Point mutations in a minibinder directed at the response regulator MprA

Target, response regulator MprA from Tautonia (possibly a single domain): MAPRLLIVEDDFTLSEVWRTVFSARGWEVSVASSVAEGLARLDPAPDYLILDLQLPDGAGEAVLRRVRDSGLKTRVAVTTGSDDASRLAALEPEALFRKPVDVVDVWRLGSLSEAG

Starting binder, 80 residues: MAKLSARERRAIIREALRQMRAVFDRLKESVPPEEAPEYEEGVDKFLEIASKFGDPEHLQRIADSLKRILAEVQEEKRAQ

Computed backbone of the complex, before any changes:
């Protein structure tokens, strides 16, 4: 079964780069540009979630909270332009990347089977 | 802090887009055949938007990152 990636990001340039490079690795990729879309696309559960905290309709952490509250095994990489690290610690993202983000770093993390 | 003329800016954008296209073409070799049309459509859409709205420095950073990703993909295939 192909691994599933959900990207929740309103920056089209970033989301399309990630979609393209993960698709080339055989991932099934979904893209959402808002919190509401991200929540709607958690079924079926993604294996990897690239999640921007700064979205047009609210704080993206709501998507991460839903992942945790639903018991999904999704690996989550968070991107943010702000210092939200303490608020997110209890939700245990695999990684938190401060913007500007090097797309390679997020891609490498998602490509690893276990190591973070 | 280079000050770029409009001509220099366009040249950088064109070169970055060309480099990115070349990488996407190489990465397509790893895309399942049934997904290739959607992949090409996505690449075309990305390059169109980047051409119209992209910042030269930002696009060059993306191109450099994609080249590193391609190198890693090729290394994995060779080591497979």
């Amino acid at each position: 079964m192909a691994p599933r990636l959900l990207i929740v990001e309103d920056d089209f340039t970033l989301s399309e780069v990630w979609r393209t490079v993960f698709s080339a690795r055989g991932w099934e990729v979904s893209v959402a540009s808002s919190v509401a879309e991200g929540l709607a696309r958690l079924d079926p559960a993604p294996d990897y979630l690239i999640l921007d905290l700064q979205l047009p309709d609210g704080a993206g952490e709501a998507v991460l909270r839903r992942v945790r509250d639903s018991g999904l095994k999704t690996r989550v990489a968070v991107t943010t332009g702000s210092d939200d690290a303490s608020r997110l610690a209890a939700l245990e993202p695999e990684a938190l990347f401060r913007k500007p983000v090097d797309v390679v770093d997020v891609w490498r993390l998602g490509s690893l089977s276990e190591a973070g | 802090m280079a000050k770029l003329s409009a001509r220099e800016r366009r040249a950088i954008i064109r070169e970055a887009l060309r480099q990115m296209r070349a990488v996407f073409d190489r990465l397509k070799e790893s895309v399942p055949p049934e997904e290739a049309p959607e992949y090409e459509e996505g690449v075309d859409k990305f390059l169109e938007i980047a051409s119209k709205f992209g910042d030269p420095e930002h696009l060059q950073r993306i191109a450099d990152s994609l080249k590193r990703i391609l190198a890693e993909v090729q290394e994995e295939k060779r080591a497979q």

The site is a largely helical surface on which target F12, V17, V21, A24, V104 and W107 offer nonpolar contacts, alongside the polar T13 and T20 and the charged E16, R25, D102 and R108. Binder helices 1 and 2 and their connecting loop meet the target between F12 and A24. Binder helix 3 lies against target V17, V21 and R25 and the stretch from D102 to R108.

All structures and effects on binding described here come from computation, not experiment. Each variant carries one binder mutation and is compared with the incumbent, the best design up to that point.

(1) S30N alters a helix 1 serine that only grazes target A24. The predicted effect is neutral, and the starting design remains the incumbent. N30 rests against target A24, while binder Y39 loses its contact with that residue, so one small contact may simply replace another.

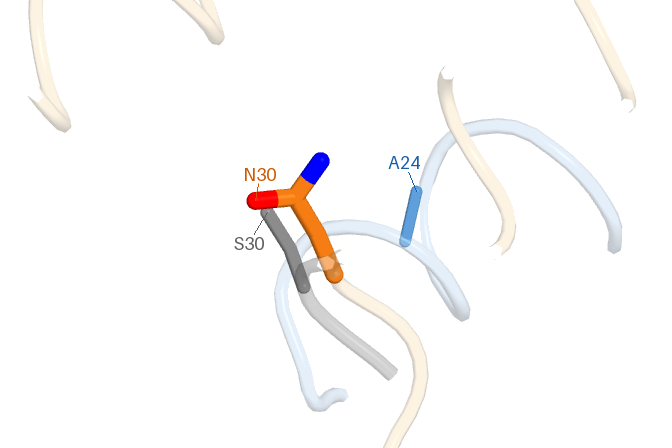
S30N beside target A24, with the old side chain in gray, the new one in orange and the target residue in blue. In every panel, a dashed line is a polar contact in that particular model; the text follows the consensus of the predictions, so the two can differ.

(2) V31I enlarges a loop valine that sits against target A24. Predicted binding is essentially unchanged, and valine stays. I31 reaches target S23 as well as A24, but binder Y39 again loses target A24, which may offset the added packing.

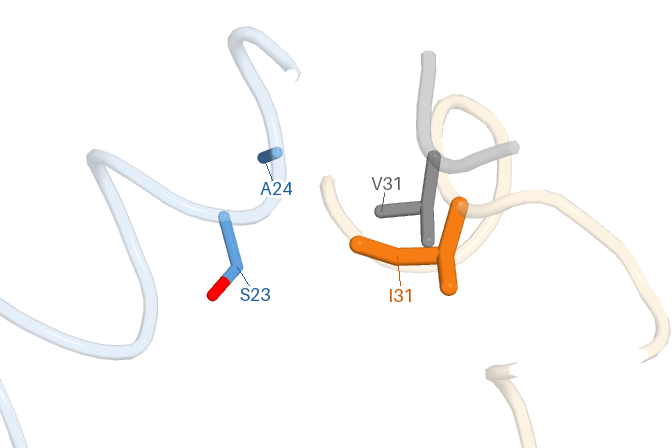
V31I with target S23 and A24.

(3) I62W puts tryptophan in place of a helix 3 isoleucine that contacts target V17. The mutation is expected to hurt and is not kept. The model cannot place this variant reliably, so no new contacts can be assigned. The indole may be too bulky for the space that isoleucine fills.

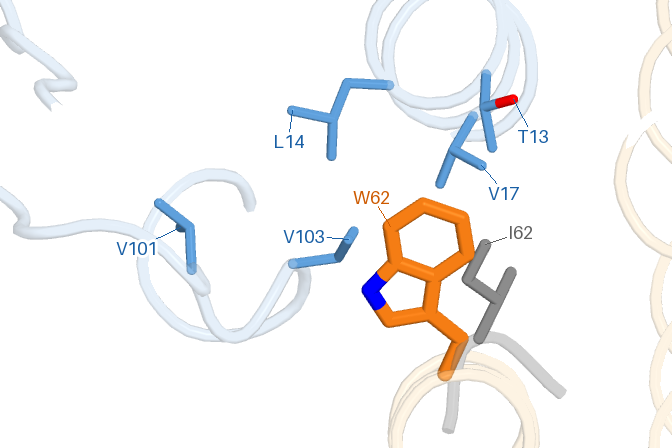
I62W with target T13, L14, V17, V101 and V103.

(4) I69V shortens a helix 3 side chain nestled among target V21, V104 and W107. The mutation is expected neither to help nor to hurt, and isoleucine stays. V69 keeps the same partners, suggesting that a smaller aliphatic group suffices. Elsewhere, binder R61 meets target P100, binder S65 hydrogen-bonds to the backbone of target V103 and V104, and binder Y39 loses target A24.

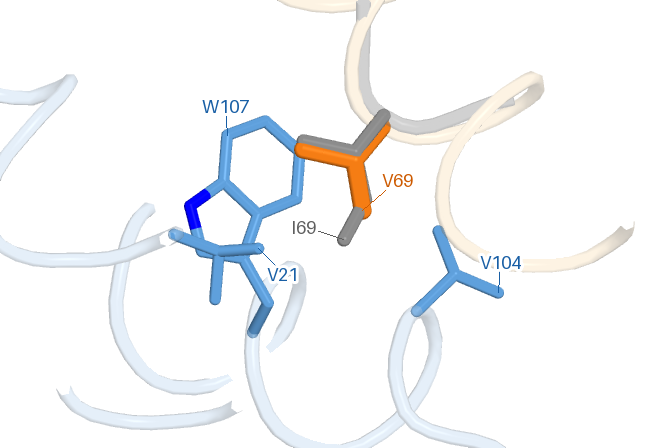
I69V with target V21, V104 and W107.

(5) S30D introduces a carboxylate at the helix 1 serine that lightly brushes target A24. The variant is predicted to bind much more tightly and becomes the incumbent. D30 makes only glancing contact with target A24 and R25. Binder L66 gains target V17 and binder V73 gains target R25, while binder K45 loses target F12. Because the similarly sized but uncharged asparagine makes no difference, attraction to the positive target R25 is a likely contributor.

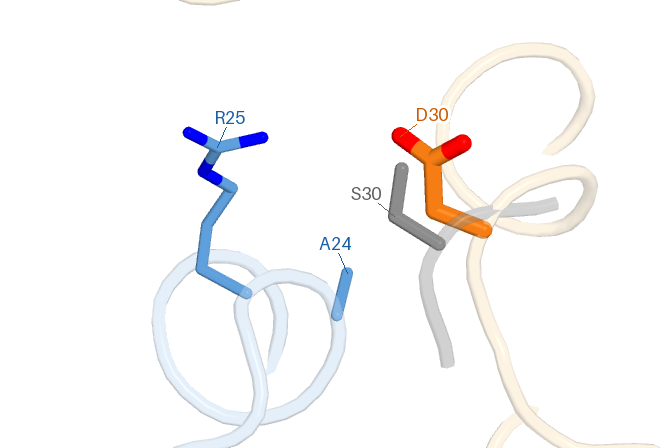
S30D with target A24 and R25.

(6) H58Q replaces a helix 3 histidine lying against target T13 and L14. The predicted effect is positive, and Q58 is carried forward with D30. The glutamine keeps target T13, gives up target L14 and forms a hydrogen bond to target D11. Its flexible amide is a good donor for a carboxylate, and this bond probably outweighs the lost packing.

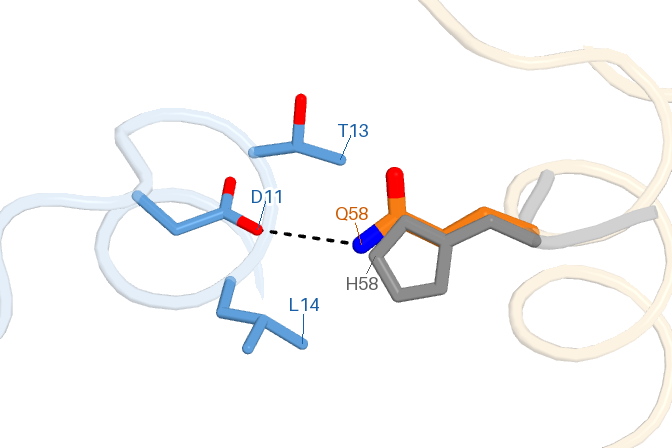
H58Q with target D11, T13 and L14.

(7) A50E lengthens a helix 2 residue that has no consistent contact with the target. The mutation is predicted to stabilize the complex and joins D30 and Q58 in the incumbent. E50 lies against target T13 and hydrogen-bonds to it, and binder F46 gains contact with target F12. The likely benefit is that glutamate reaches a polar partner unavailable to alanine.

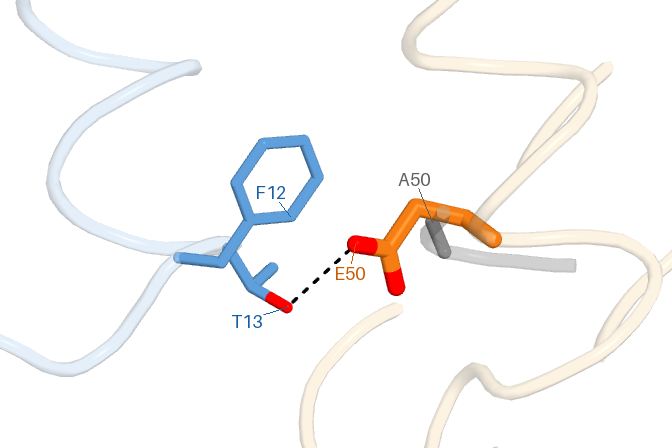
A50E with target F12 and T13.

(8) I69H places an imidazole where isoleucine contacts target V21, V104 and W107. The predicted effect is strongly negative, and the variant is discarded. No dependable bound arrangement emerges from the model. A plausible cause is that this nonpolar patch would bury the ring's nitrogens without satisfying their need for hydrogen bonds.

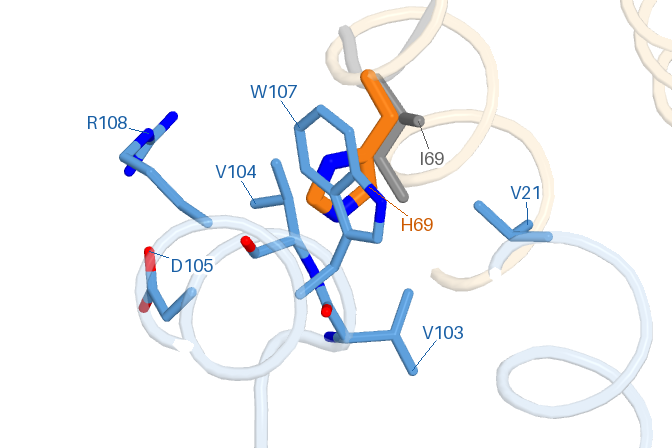
I69H, laid onto the earlier design's pose, with target V21, V103, V104, D105, W107 and R108.

(9) E72M removes the charge from a helix 3 residue that leans on target W107 and forms a salt bridge with target R108. The variant is predicted to bind about as tightly as the incumbent, which stands. M72 packs against both residues, while binder I69 loses target V21. Nonpolar contact from methionine may roughly compensate for the missing salt bridge.

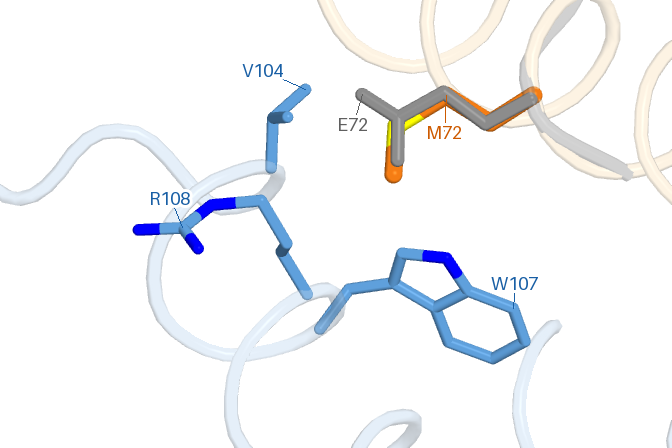
E72M with target V104, W107 and R108.

(10) F46V shrinks a helix 2 side chain that spans target F12, T13, E16 and V17. The variant is predicted to bind more weakly and is dropped. V46 no longer reaches target V17 but keeps the other partners. Binder L27 and D30 gain target A24, and binder V31 gains target S23. Meanwhile binder Y39 loses target A24, binder Q58 loses its bond to target D11, and a salt bridge seen in the incumbent between binder D30 and target R25 disappears. The phenyl ring therefore seems both to cover target V17 and to help seat the binder.

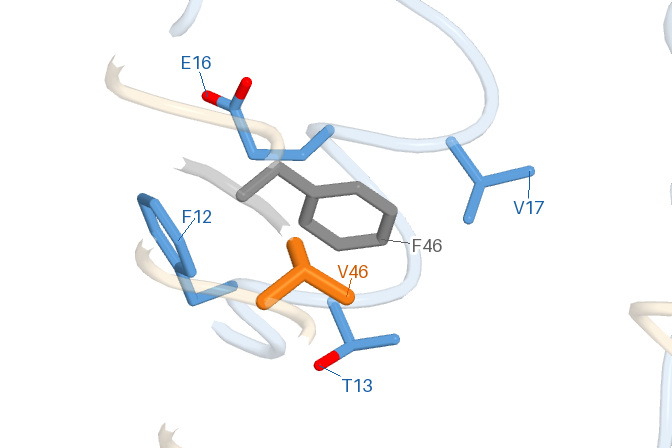
F46V with target F12, T13, E16 and V17.

(11) E72R reverses the charge of the glutamate that touches target W107 and pairs with target R108. The mutation is predicted to destabilize the complex severely and is not adopted. The binder's placement is too uncertain for contacts to be read. Since uncharged methionine is tolerated here, repulsion from target R108 is a likelier cause than loss of the salt bridge alone.

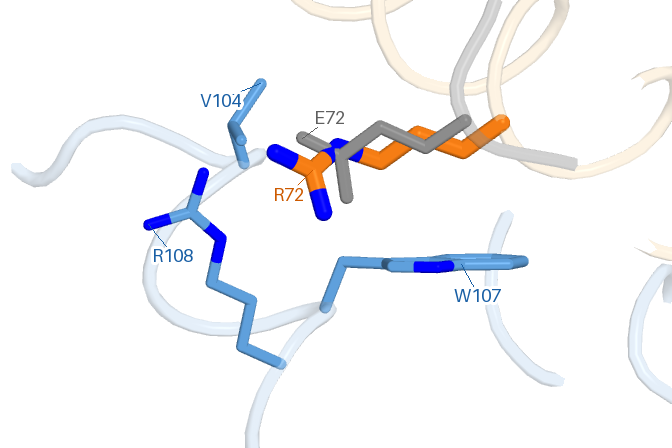
E72R with target V104, W107 and R108.

(12) I69V, now alongside binder D30, E50 and Q58, trims the isoleucine that meets target V21, V104 and W107. The predicted effect is negligible, and the incumbent is retained. V69 holds target V104 and W107 but loses V21. Binder S65 exchanges its packing against target V104 for hydrogen bonds to the backbone of target V103 and V104, which may make up the difference.

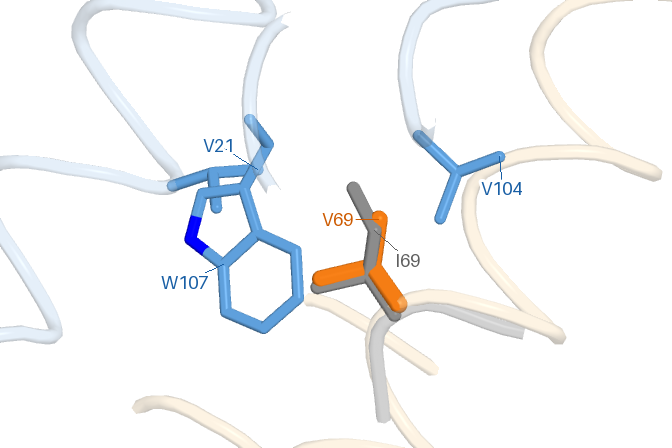
I69V with target V21, V104 and W107.

(13) I62W, made in the current incumbent, enlarges the isoleucine resting on target V17. Weaker binding is predicted, and isoleucine stays. This time the tryptophan can be placed, and it touches target T13, L14, V17 and V103. Binder L27 and D30 gain target A24 as binder Y39 loses it, binder K45 replaces binder F46 against target F12, and the salt bridge from binder D30 to target R25 breaks. The large ring appears to win its extra contacts by disturbing the fit elsewhere.

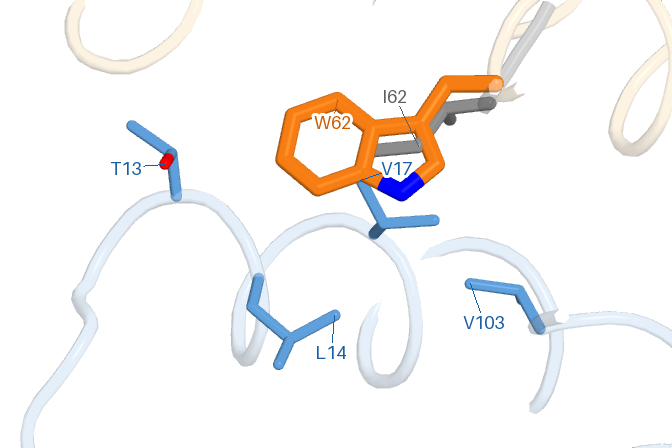
I62W with target T13, L14, V17 and V103.

(14) I49H changes a helix 2 isoleucine in contact with target F12. No appreciable change in binding is predicted, and the mutation is not kept. H49 also lies against target F12, whose ring can apparently accept either an aliphatic or an aromatic neighbor.

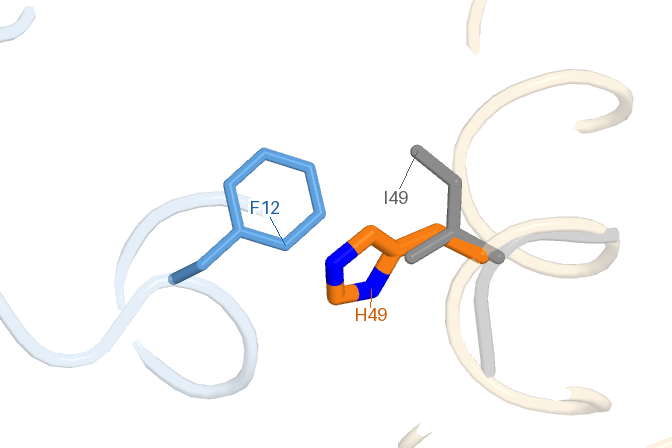
I49H with target F12.

(15) I69M substitutes an unbranched chain for the isoleucine among target V21, V104 and W107. The predicted stability of the complex is about the same, so the incumbent stands. M69 retains these partners, probably because it is nonpolar and flexible enough to adapt. Binder S65 and R68 stop packing against target V104, while binder S65 gains a hydrogen bond to that residue's backbone.

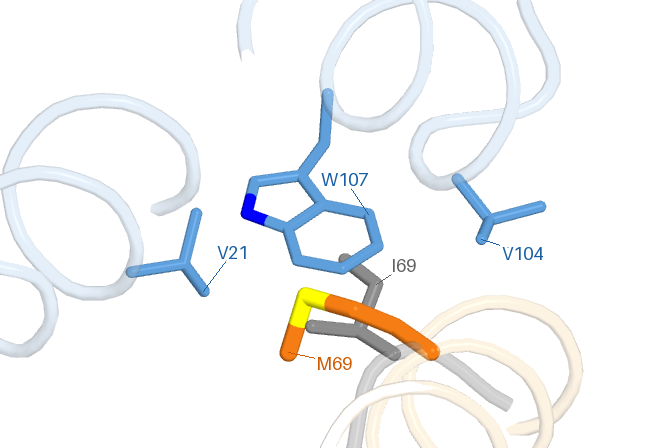
I69M with target V21, V104 and W107.

(16) R68A truncates a helix 3 arginine that forms a salt bridge with target D102, touches target V104 and sits near the like charge of target R108. The predicted effect is neutral, and arginine stays. A68 still contacts target V104, and binder S65 gains target V103. Removing an attraction and a repulsion together may leave little net change.

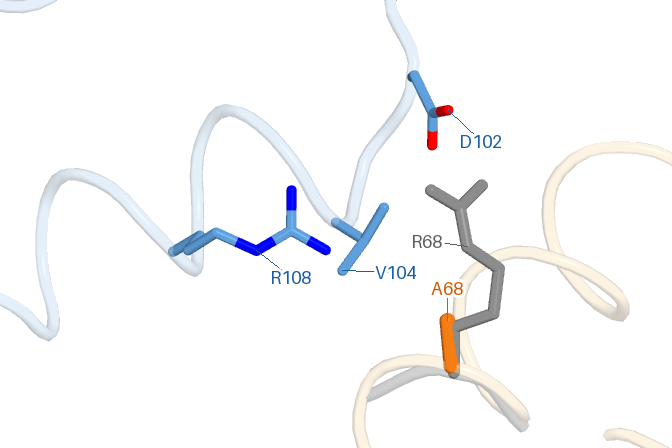
R68A with target D102, V104 and R108.

(17) E35A removes a helix 2 carboxylate that makes no lasting contact with the target. The mutation is expected to make little difference and is not carried forward. A35 does not engage the target either, consistent with a position outside the interface.

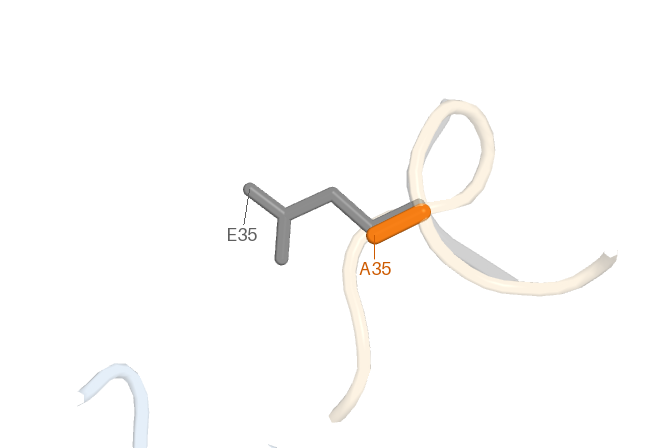
E35A, with no target residue near enough to be drawn.

(18) E50D shortens the helix 2 glutamate that touches and hydrogen-bonds to target T13. The predicted effect is negative, and glutamate is retained. D50 preserves both interactions, while binder L66 loses target V17 and binder R61 gains target P100. The local contacts do not explain the result, although the shorter chain may have to shift the binder to keep its bond.

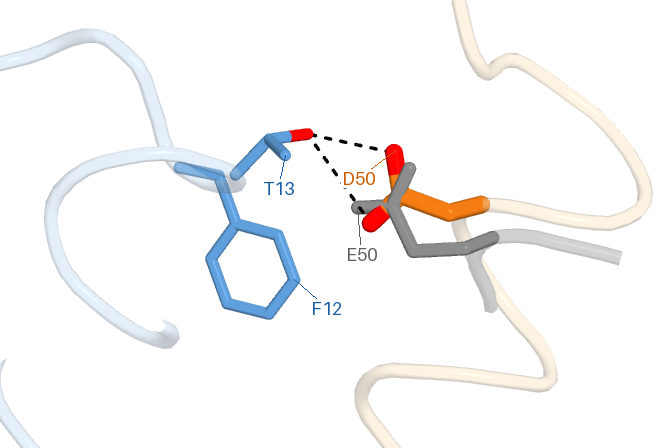
E50D with target F12 and T13.

(19) I69L moves the branch point of the side chain that contacts target V21, V104 and W107. The variant is predicted to bind about as well as the incumbent and does not replace it. L69 keeps the same partners. Binder S65 hydrogen-bonds to the backbone of target V103 and V104, binder R61 meets target P100, and binder S65 and R68 lose their packing against target V104. Together with valine, methionine and histidine, leucine suggests that nonpolar character matters more here than exact shape.

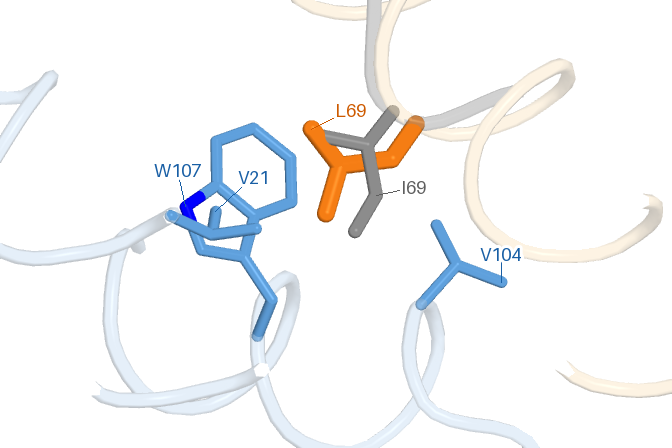
I69L with target V21, V104 and W107.

The best design overall carries S30D, A50E and H58Q. It is predicted to bind much more tightly than the starting binder, and its interface is modelled with confidence.

Final binder: MAKLSARERRAIIREALRQMRAVFDRLKEDVPPEEAPEYEEGVDKFLEIESKFGDPEQLQRIADSLKRILAEVQEEKRAQ

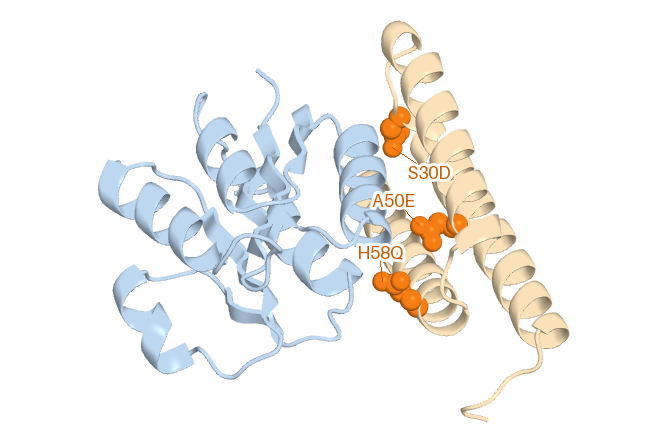
The whole final complex, with the target in pale blue, the binder in pale orange and the side chains that differ from the start as orange spheres.

Against this target, the predictions favor a well-fitted nonpolar center. Binder position 46 does better with phenylalanine than with valine, the ring extending from target F12 to V17. Binder position 62 does better against target V17 with isoleucine than with tryptophan, even though tryptophan can touch more of the surface. Binder position 69, facing target V21, V104 and W107, accepts isoleucine, valine, leucine or methionine. Binder F24, L27, Y39, S65, L66, V73 and E76 also contact the target in the final model, but their preferences are untested.

Around that center, the predictions favor polar groups of suitable charge and reach: aspartate at binder position 30 near target R25, glutamine at 58 for target D11, and glutamate at 50 for target T13. Binder position 72 can meet target W107 and R108 with either glutamate or methionine, and binder positions 31, 35, 49 and 68 tolerate the one substitution tried at each. The binder changes predicted to be worth avoiding are histidine at 69 and a positive charge at 72 above all, followed by excess bulk at 62, a small side chain at 46 and a shorter acid at 50.